Interviewer: A phenylalanine sits on a helix in this site, with aspartates nearby. The target is a glycosyl hydrolase family 28-related protein from Halocatena marina, possibly a single domain of it, and the binder is a nanobody, each numbered sequentially along its chain.

Target: MHESADTLFDIRDYGVTDDGEHYDTDAIQFALDDCAASGGTVYVSAGDYLSAALTVRDQTTLHVAAGATLRFVR

Starting nanobody: QVQLVESGGGLVQAGGSLRLSCAASGLTISDYSLGWFRQAPGKEREFVAAISRSGTTLYADSVKGRFTISRDNSKNTQYLQMNSLKPEDTAVYYCAAGVRIPRKSSSKDAYWGQGTQVTVSS

Predicted complex (target, then binder):
């Protein structure tokens, strides 16, 4: 089995709705939690996402791509 | 060698409950995200539930409110509590442990159990 060399964690693989209306918090946070294990980038691809507070852990970049909007609520 | 062993499957009437267990050996589950997937005859394997190292959970829409994933790091075991079972929940259930457990991706980066049959009769 390959060591995981994949350092890109696309939030779409975690089941975001990307409708800007339903919370995508848990999907995004799960991607962040997975990424922290090996280090890398959580990729927020183009879309409209609504999220509560997120915890960004060590070894993690949160990358918001062109055309993506990540809106936070309190 | 890494081994994940599911137990707790079986036959149950609609509306009933089952608890699946997945005991790990050869790895320490506290280092991994954990999950459950299922595959019904003639269908592709689908995501059921996952729990991260820090306790964040995800569920397929079809099981939200009925299924609960949990982990007990001290027993090196994860669980899937399945309540209010329906005939459409009938499938082979696989547990997984990996550094990532994405809902839609291939399971290349995960260890897998052998599967346990869950059959829900009407």
């Amino acid at each position: 089995m390959h060591e995981s060399a994949d350092t890109l964690f696309d939030i779409r693989d975690y089941g975001v709705t990307d409708d800007g209306e339903h919370y995508d918090t848990d999907a995004i946070q799960f991607a962040l939690d997975d990424c922290a294990a090996s280090g890398g980038t959580v990729y927020v691809s183009a879309g409209d996402y609504l999220s509560a507070a997120l915890t960004v852990r060590d070894q993690t970049t949160l990358h918001v791509a062109a055309g993506a909007t990540l809106r936070f609520v309190r | 060698q890494v081994q994940l062993v599911e137990s707790g499957g079986g036959l149950v009437q609609a509306g009933g409950s089952l608890r699946l267990s997945c005991a790990a050996s050869g790895l320490t589950i506290s280092d991994y995200s954990l999950g459950w997937f299922r595959q019904a005859p003639g269908k592709e394997r689908e995501f059921v539930a996952a729990i991260s190292r820090s306790g964040t959970t995800l569920y397929a829409d079809s099981v939200k409110g009925r299924f609960t994933i949990s982990r007990d790091n001290s027993k090196n075991t994860q669980y899937l509590q399945m309540n209010s079972l329906k005939p459409e929940d009938t499938a082979v259930y696989y547990c997984a442990a990996g550094v990532r457990i994405p809902r839609k991706s291939s399971s290349k980066d995960a260890y897998w159990g052998q599967g346990t049959q869950v059959t829900v009769s009407s």

How do they meet?

Designer: All the structures and outcomes here are computed, and none is measured. The nanobody's CDR1 and CDR2 loops gather around that phenylalanine, the target's Phe30, and the neighbouring Asp33 and Asp34. CDR3 reaches the target's Asp6, Leu8, Phe9, Asp13 and Tyr14. Each mutant alters the nanobody and is compared with the best design so far.

Interviewer: What happens with Ser52 to Thr, Thr57 to Met and Arg100 to Tyr?

Designer: That mutant is predicted to be strongly damaging, with no reliable binding pose. Arg100 normally forms a salt bridge with the target's Asp6, which tyrosine cannot do, but any of the replacements could be responsible.

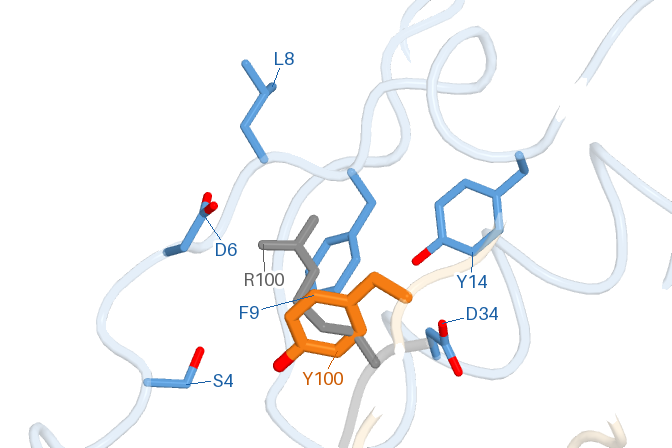
Arg100 to Tyr overlaid on the earlier pose near Asp6, Leu8 and Phe9, with the old side chain gray, the new orange and target residues blue. The close-ups each come from a single predicted structure, whose polar contacts are dashed; the discussion ignores those that don't recur across predictions.

Interviewer: And Ile51 to Glu, Ser52 to Lys and Pro102 to Asp?

Designer: They are predicted to be severely damaging, leaving the pose uncertain. Lysine may not fit where Ser52 hydrogen-bonds to the target's Asp33, and an acid replacing Pro102 could repel the target's Asp13.

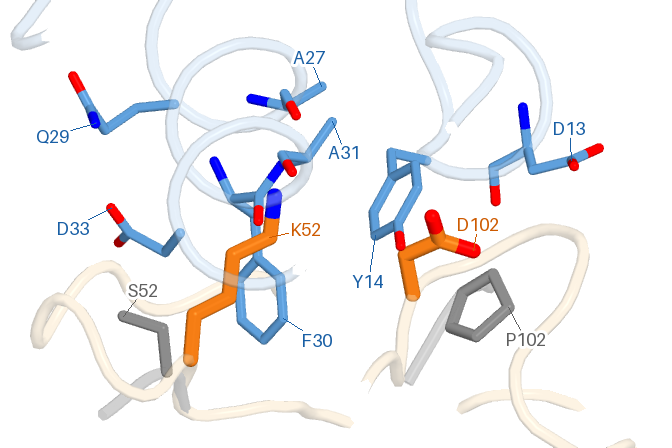
Ser52 to Lys and Pro102 to Asp overlaid on the earlier pose, with the target's Asp13, Tyr14, Phe30 and Asp33.

Interviewer: Thr56 to Asp with Pro102 to Val?

Designer: The pair is predicted to be highly damaging. Thr56 rests against the target's Asp26, Gln29 and Phe30 and hydrogen-bonds to Asp33. Aspartate loses those contacts and puts negative charge beside Asp33. Val102 keeps proline's partners, so I suspect the repulsion.

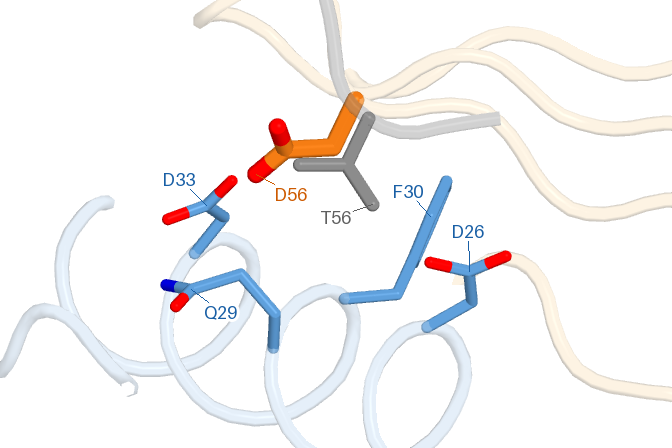
Thr56 to Asp beside the target's Asp26, Gln29, Phe30 and Asp33.

Interviewer: What about Ser33 to Thr, Pro102 to Gly and Asp109 to Ser?

Designer: Heavy damage is predicted, and no dependable pose emerges. Threonine might crowd the spot where the nanobody's Ser33 meets the target's Phe30 and Asp34, while glycine could loosen CDR3. The nanobody's Asp109 has no lasting contact to lose.

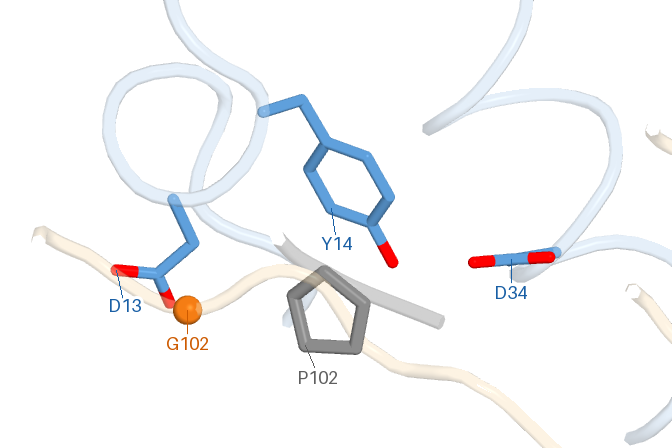
Pro102 to Gly overlaid on the earlier pose near the target's Asp13, Tyr14 and Asp34.

Interviewer: Ser33 to Glu, alone?

Designer: This is predicted to be strongly damaging, with no clear pose. Serine hydrogen-bonds to the target's Asp34, and a longer, negative side chain probably both crowds and repels that partner.

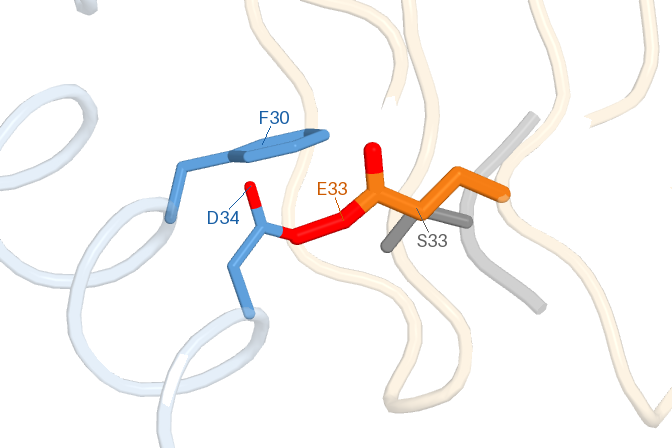
Ser33 to Glu with the target's Phe30 and Asp34.

Interviewer: How do Leu58 to Tyr and Asp109 to Glu fare?

Designer: They are predicted to be very damaging, and the pose becomes unreliable. Leu58 nestles among the target's Tyr14, Asp26, Ala27 and Phe30. A tyrosine ring may be too big there, though its effect isn't isolated.

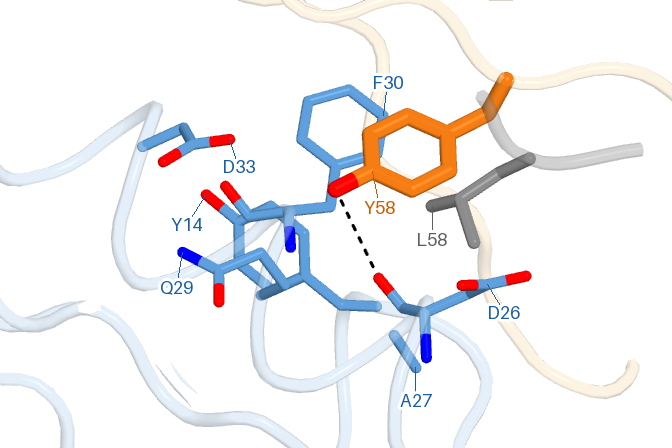
Leu58 to Tyr among the target's Tyr14, Asp26, Ala27 and Phe30.

Interviewer: And Thr56 to Phe?

Designer: The replacement is predicted to be severely damaging. The ring touches the target's Gln29 and Asp33, but threonine's contacts with Asp26 and Phe30 disappear, along with its hydrogen bond. Phenylalanine seems too bulky to settle in.

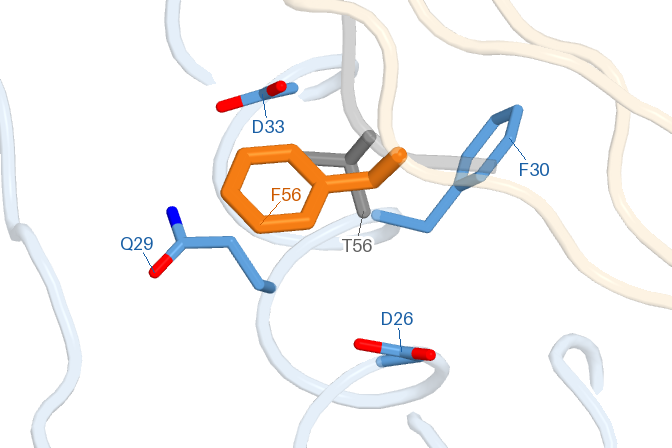
Thr56 to Phe with the target's Asp26, Gln29, Phe30 and Asp33.

Interviewer: Ser52 to Tyr?

Designer: It is predicted to be highly damaging, without a trustworthy pose. Serine fits against the target's Phe30 and Asp33. Tyrosine also has a hydroxyl, but on a ring that probably holds it too far out.

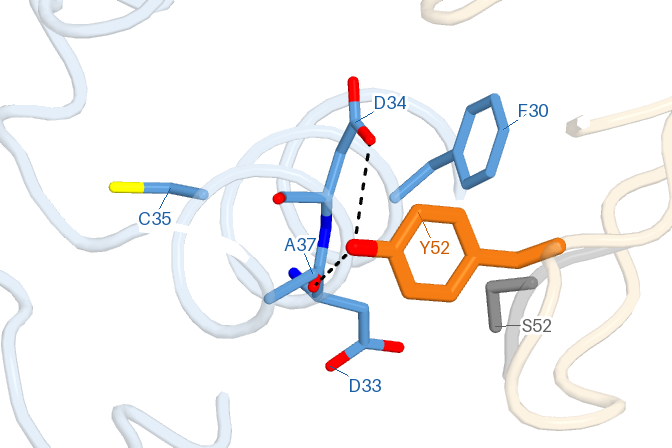
Ser52 to Tyr near the target's Phe30, Asp33 and Asp34.

Interviewer: What of Ser52 to Lys with Thr56 to Val?

Designer: Together they are predicted to be strongly damaging, and no firm pose is found. Both original hydroxyls that bond to the target's Asp33 are gone, and lysine adds length. This mutant cannot separate those effects.

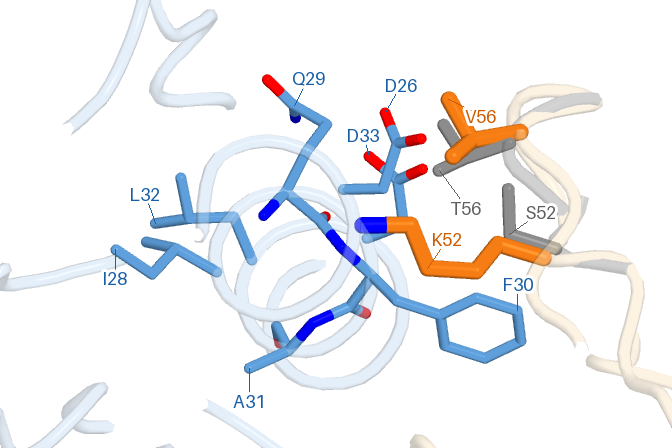
Ser52 to Lys and Thr56 to Val overlaid on the earlier pose, near the target's Gln29, Phe30 and Asp33.

Interviewer: Ser52 to Arg, Arg53 to Trp and Arg100 to Asn?

Designer: The combination is predicted to be very damaging, with its placement unresolved. Larger side chains arrive by the target's Phe30 and Ala37, while asparagine lacks the charge Arg100 offers the target's Asp6. Each could contribute.

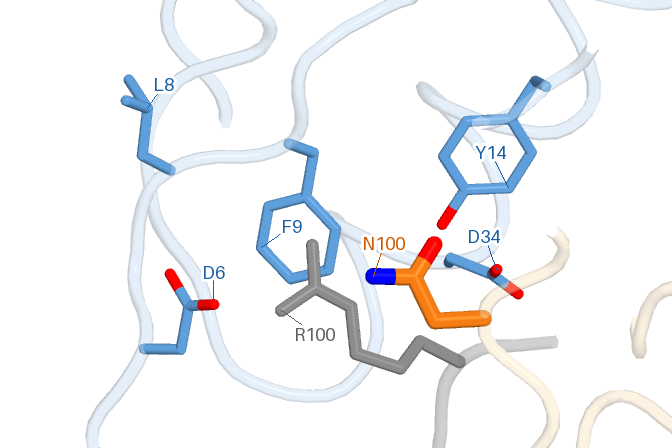
Arg100 to Asn overlaid on the earlier pose near the target's Asp6, Leu8 and Phe9.

Interviewer: Thr56 to Val, alone?

Designer: That is predicted to be advantageous, and it becomes the best design so far. Valine keeps the packing against the target's Asp26, Gln29 and Phe30 while giving up the hydrogen bond to Asp33. This spot apparently suits a compact, uncharged, branched side chain. It also points to Lys52 as the trouble in the earlier pair.

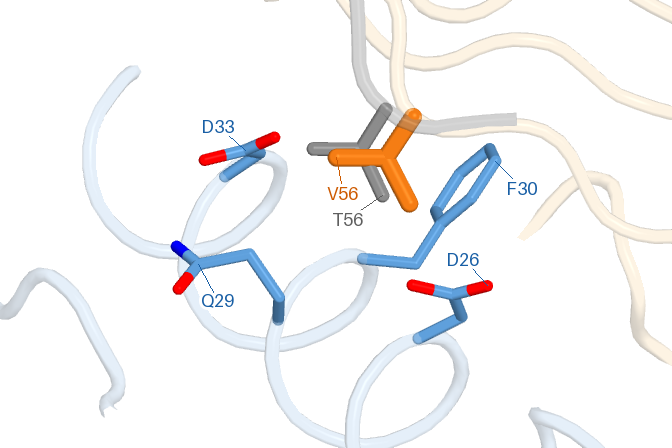
Thr56 to Val beside the target's Asp26, Gln29, Phe30 and Asp33.

Interviewer: With Val56 kept, what about Arg53 to Tyr, Ser54 to Ala and Pro102 to Asn?

Designer: These are predicted to be advantageous, and all carry forward. Tyr53 trades contact with the target's Ala37 for packing on Asp33 and Arg57, and hydrogen-bonds to Arg57. Ala54 loses serine's bond to Asp33. Where proline lay against the target's Tyr14 and Phe30, Asn102 touches Asp13 and hydrogen-bonds to Tyr14. The nanobody's Val99 and Lys104 also gain contacts, so the credit can't be assigned.

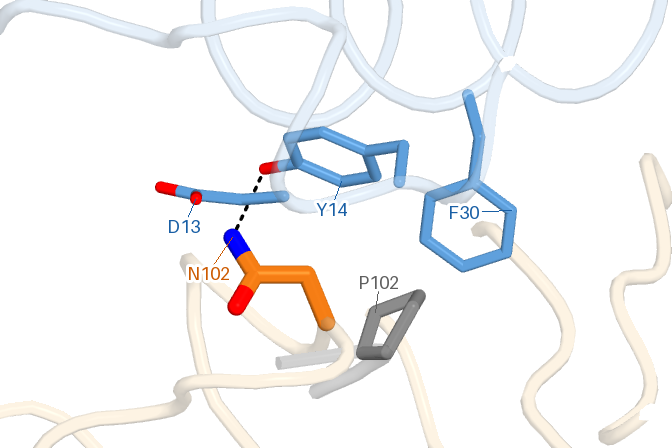
Pro102 to Asn with the target's Asp13, Tyr14 and Phe30.

Interviewer: Ser33 to His, Val99 to Asn and Asn102 to Val?

Designer: This mutant is predicted to be severely damaging. His33 still bonds to the target's Asp34, and Asn99 still touches Ala37, but Val102 loses the bond to Tyr14. Arg100 gains a salt bridge to the target's Asp6, yet it and Arg103 lose their bonds to the backbone of Leu8 and Asp13, respectively. CDR3 may be less well seated.

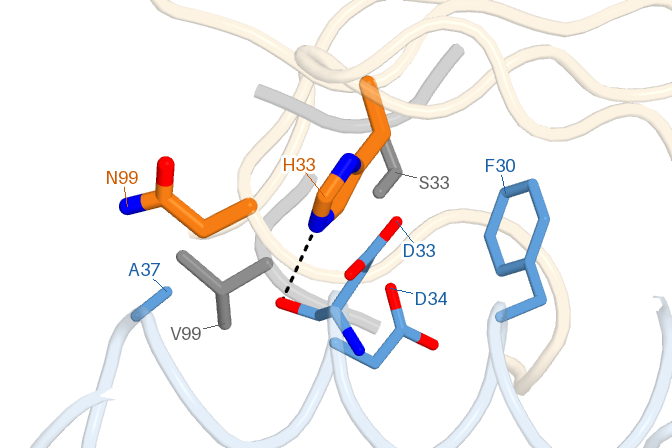
Ser33 to His and Val99 to Asn near the target's Phe30, Asp33, Asp34 and Ala37.

Interviewer: Ala50 to Gly with Tyr53 to Asp?

Designer: The pair is predicted to be advantageous and joins the best design so far. The nanobody's Asp53 swaps tyrosine's hydrogen bond to the target's Arg57 for a salt bridge, despite the like charge of Asp33 nearby. Gly50 only grazes the target's Phe30, where alanine packed, and the nanobody's Ile101 now meets that ring. Either replacement could explain the gain.

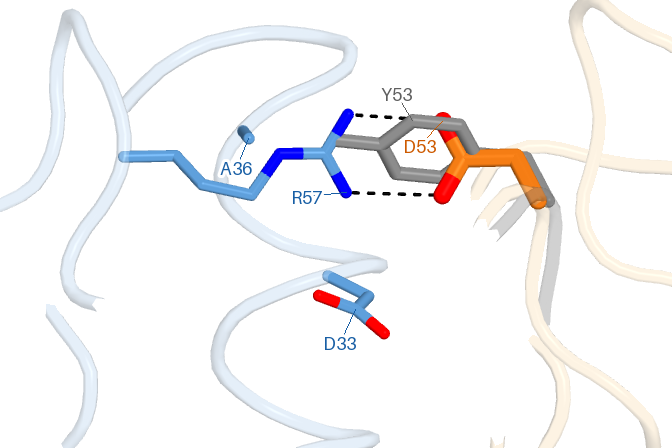
Tyr53 to Asp near the target's Asp33, Ala36 and Arg57.

Interviewer: And Ser52 to Arg on that design?

Designer: It is predicted to be strongly damaging, with no credible pose. Positive charge might seem suited to the target's Asp33, but serine's place beside Phe30 probably has too little room.

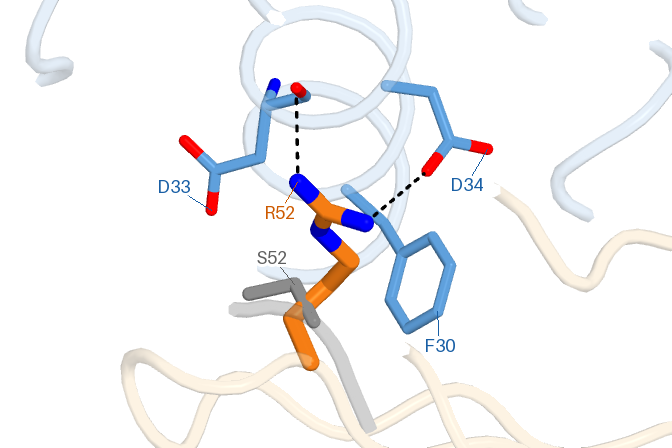
Ser52 to Arg with the target's Phe30, Asp33 and Asp34.

Interviewer: Ser33 to Tyr and Gly50 to Leu?

Designer: Severe damage is predicted, and the pose is uncertain. Both add bulk near the target's Phe30, and tyrosine may disrupt serine's bond to Asp34.

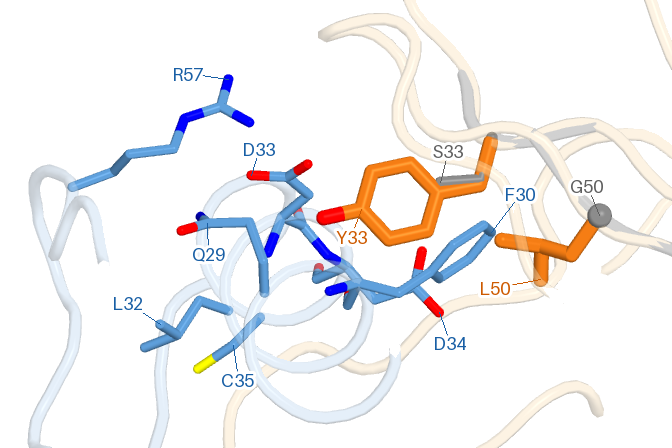
Ser33 to Tyr and Gly50 to Leu overlaid on the earlier pose, near the target's Phe30, Asp33 and Asp34.

Interviewer: Ser52 to Arg, Arg100 to Tyr and Asn102 to Asp?

Designer: They are predicted to be highly damaging, again without a reliable pose. Arg100's bonds to the target backbone and Asn102's bond to Tyr14 are at stake, but Arg52 alone already does great harm.

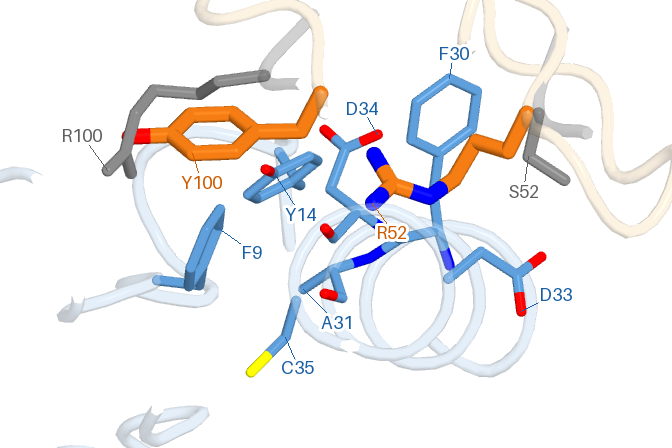
Arg100 to Tyr and Ser52 to Arg overlaid on the earlier pose, with the target's Phe9, Tyr14, Phe30 and Asp33.

Interviewer: Which design is best overall?

Designer: The one carrying Gly50, Asp53, Ala54, Val56 and Asn102. It is predicted to be far better than the start, with a confidently modelled interface.

Final nanobody: QVQLVESGGGLVQAGGSLRLSCAASGLTISDYSLGWFRQAPGKEREFVAGISDAGVTLYADSVKGRFTISRDNSKNTQYLQMNSLKPEDTAVYYCAAGVRINRKSSSKDAYWGQGTQVTVSS

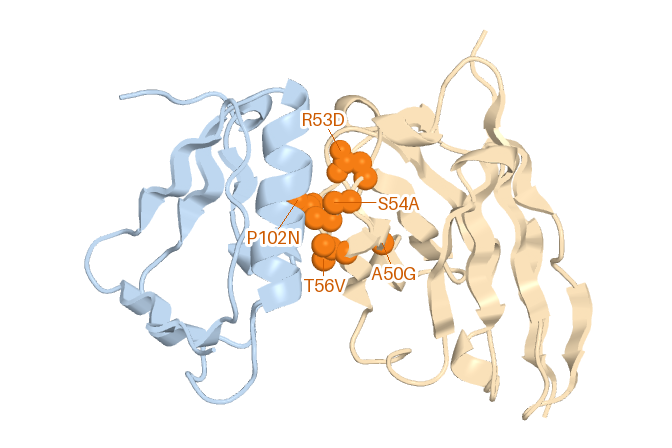
The final complex, with the target pale blue, the nanobody pale orange and side chains differing from the start as orange spheres.

Interviewer: What does this target want from a binder?

Designer: The predictions favor a close fit around the target's Phe30. That means small serines at nanobody positions 33 and 52, bonding to Asp34 and Asp33 respectively, little bulk at 50, and aliphatic packing from Val56, Leu58 and Ile101. The nanobody's Asp53 pairs with the target's Arg57, and Asn102 bonds to Tyr14, though neither is tested alone. In CDR3, Arg100 and Arg103 hold the target's backbone, and Lys104 pairs with its Asp13. The predictions argue against larger side chains at 33 or 52, even positive ones facing the acidic helix, and against a ring or negative charge at 56.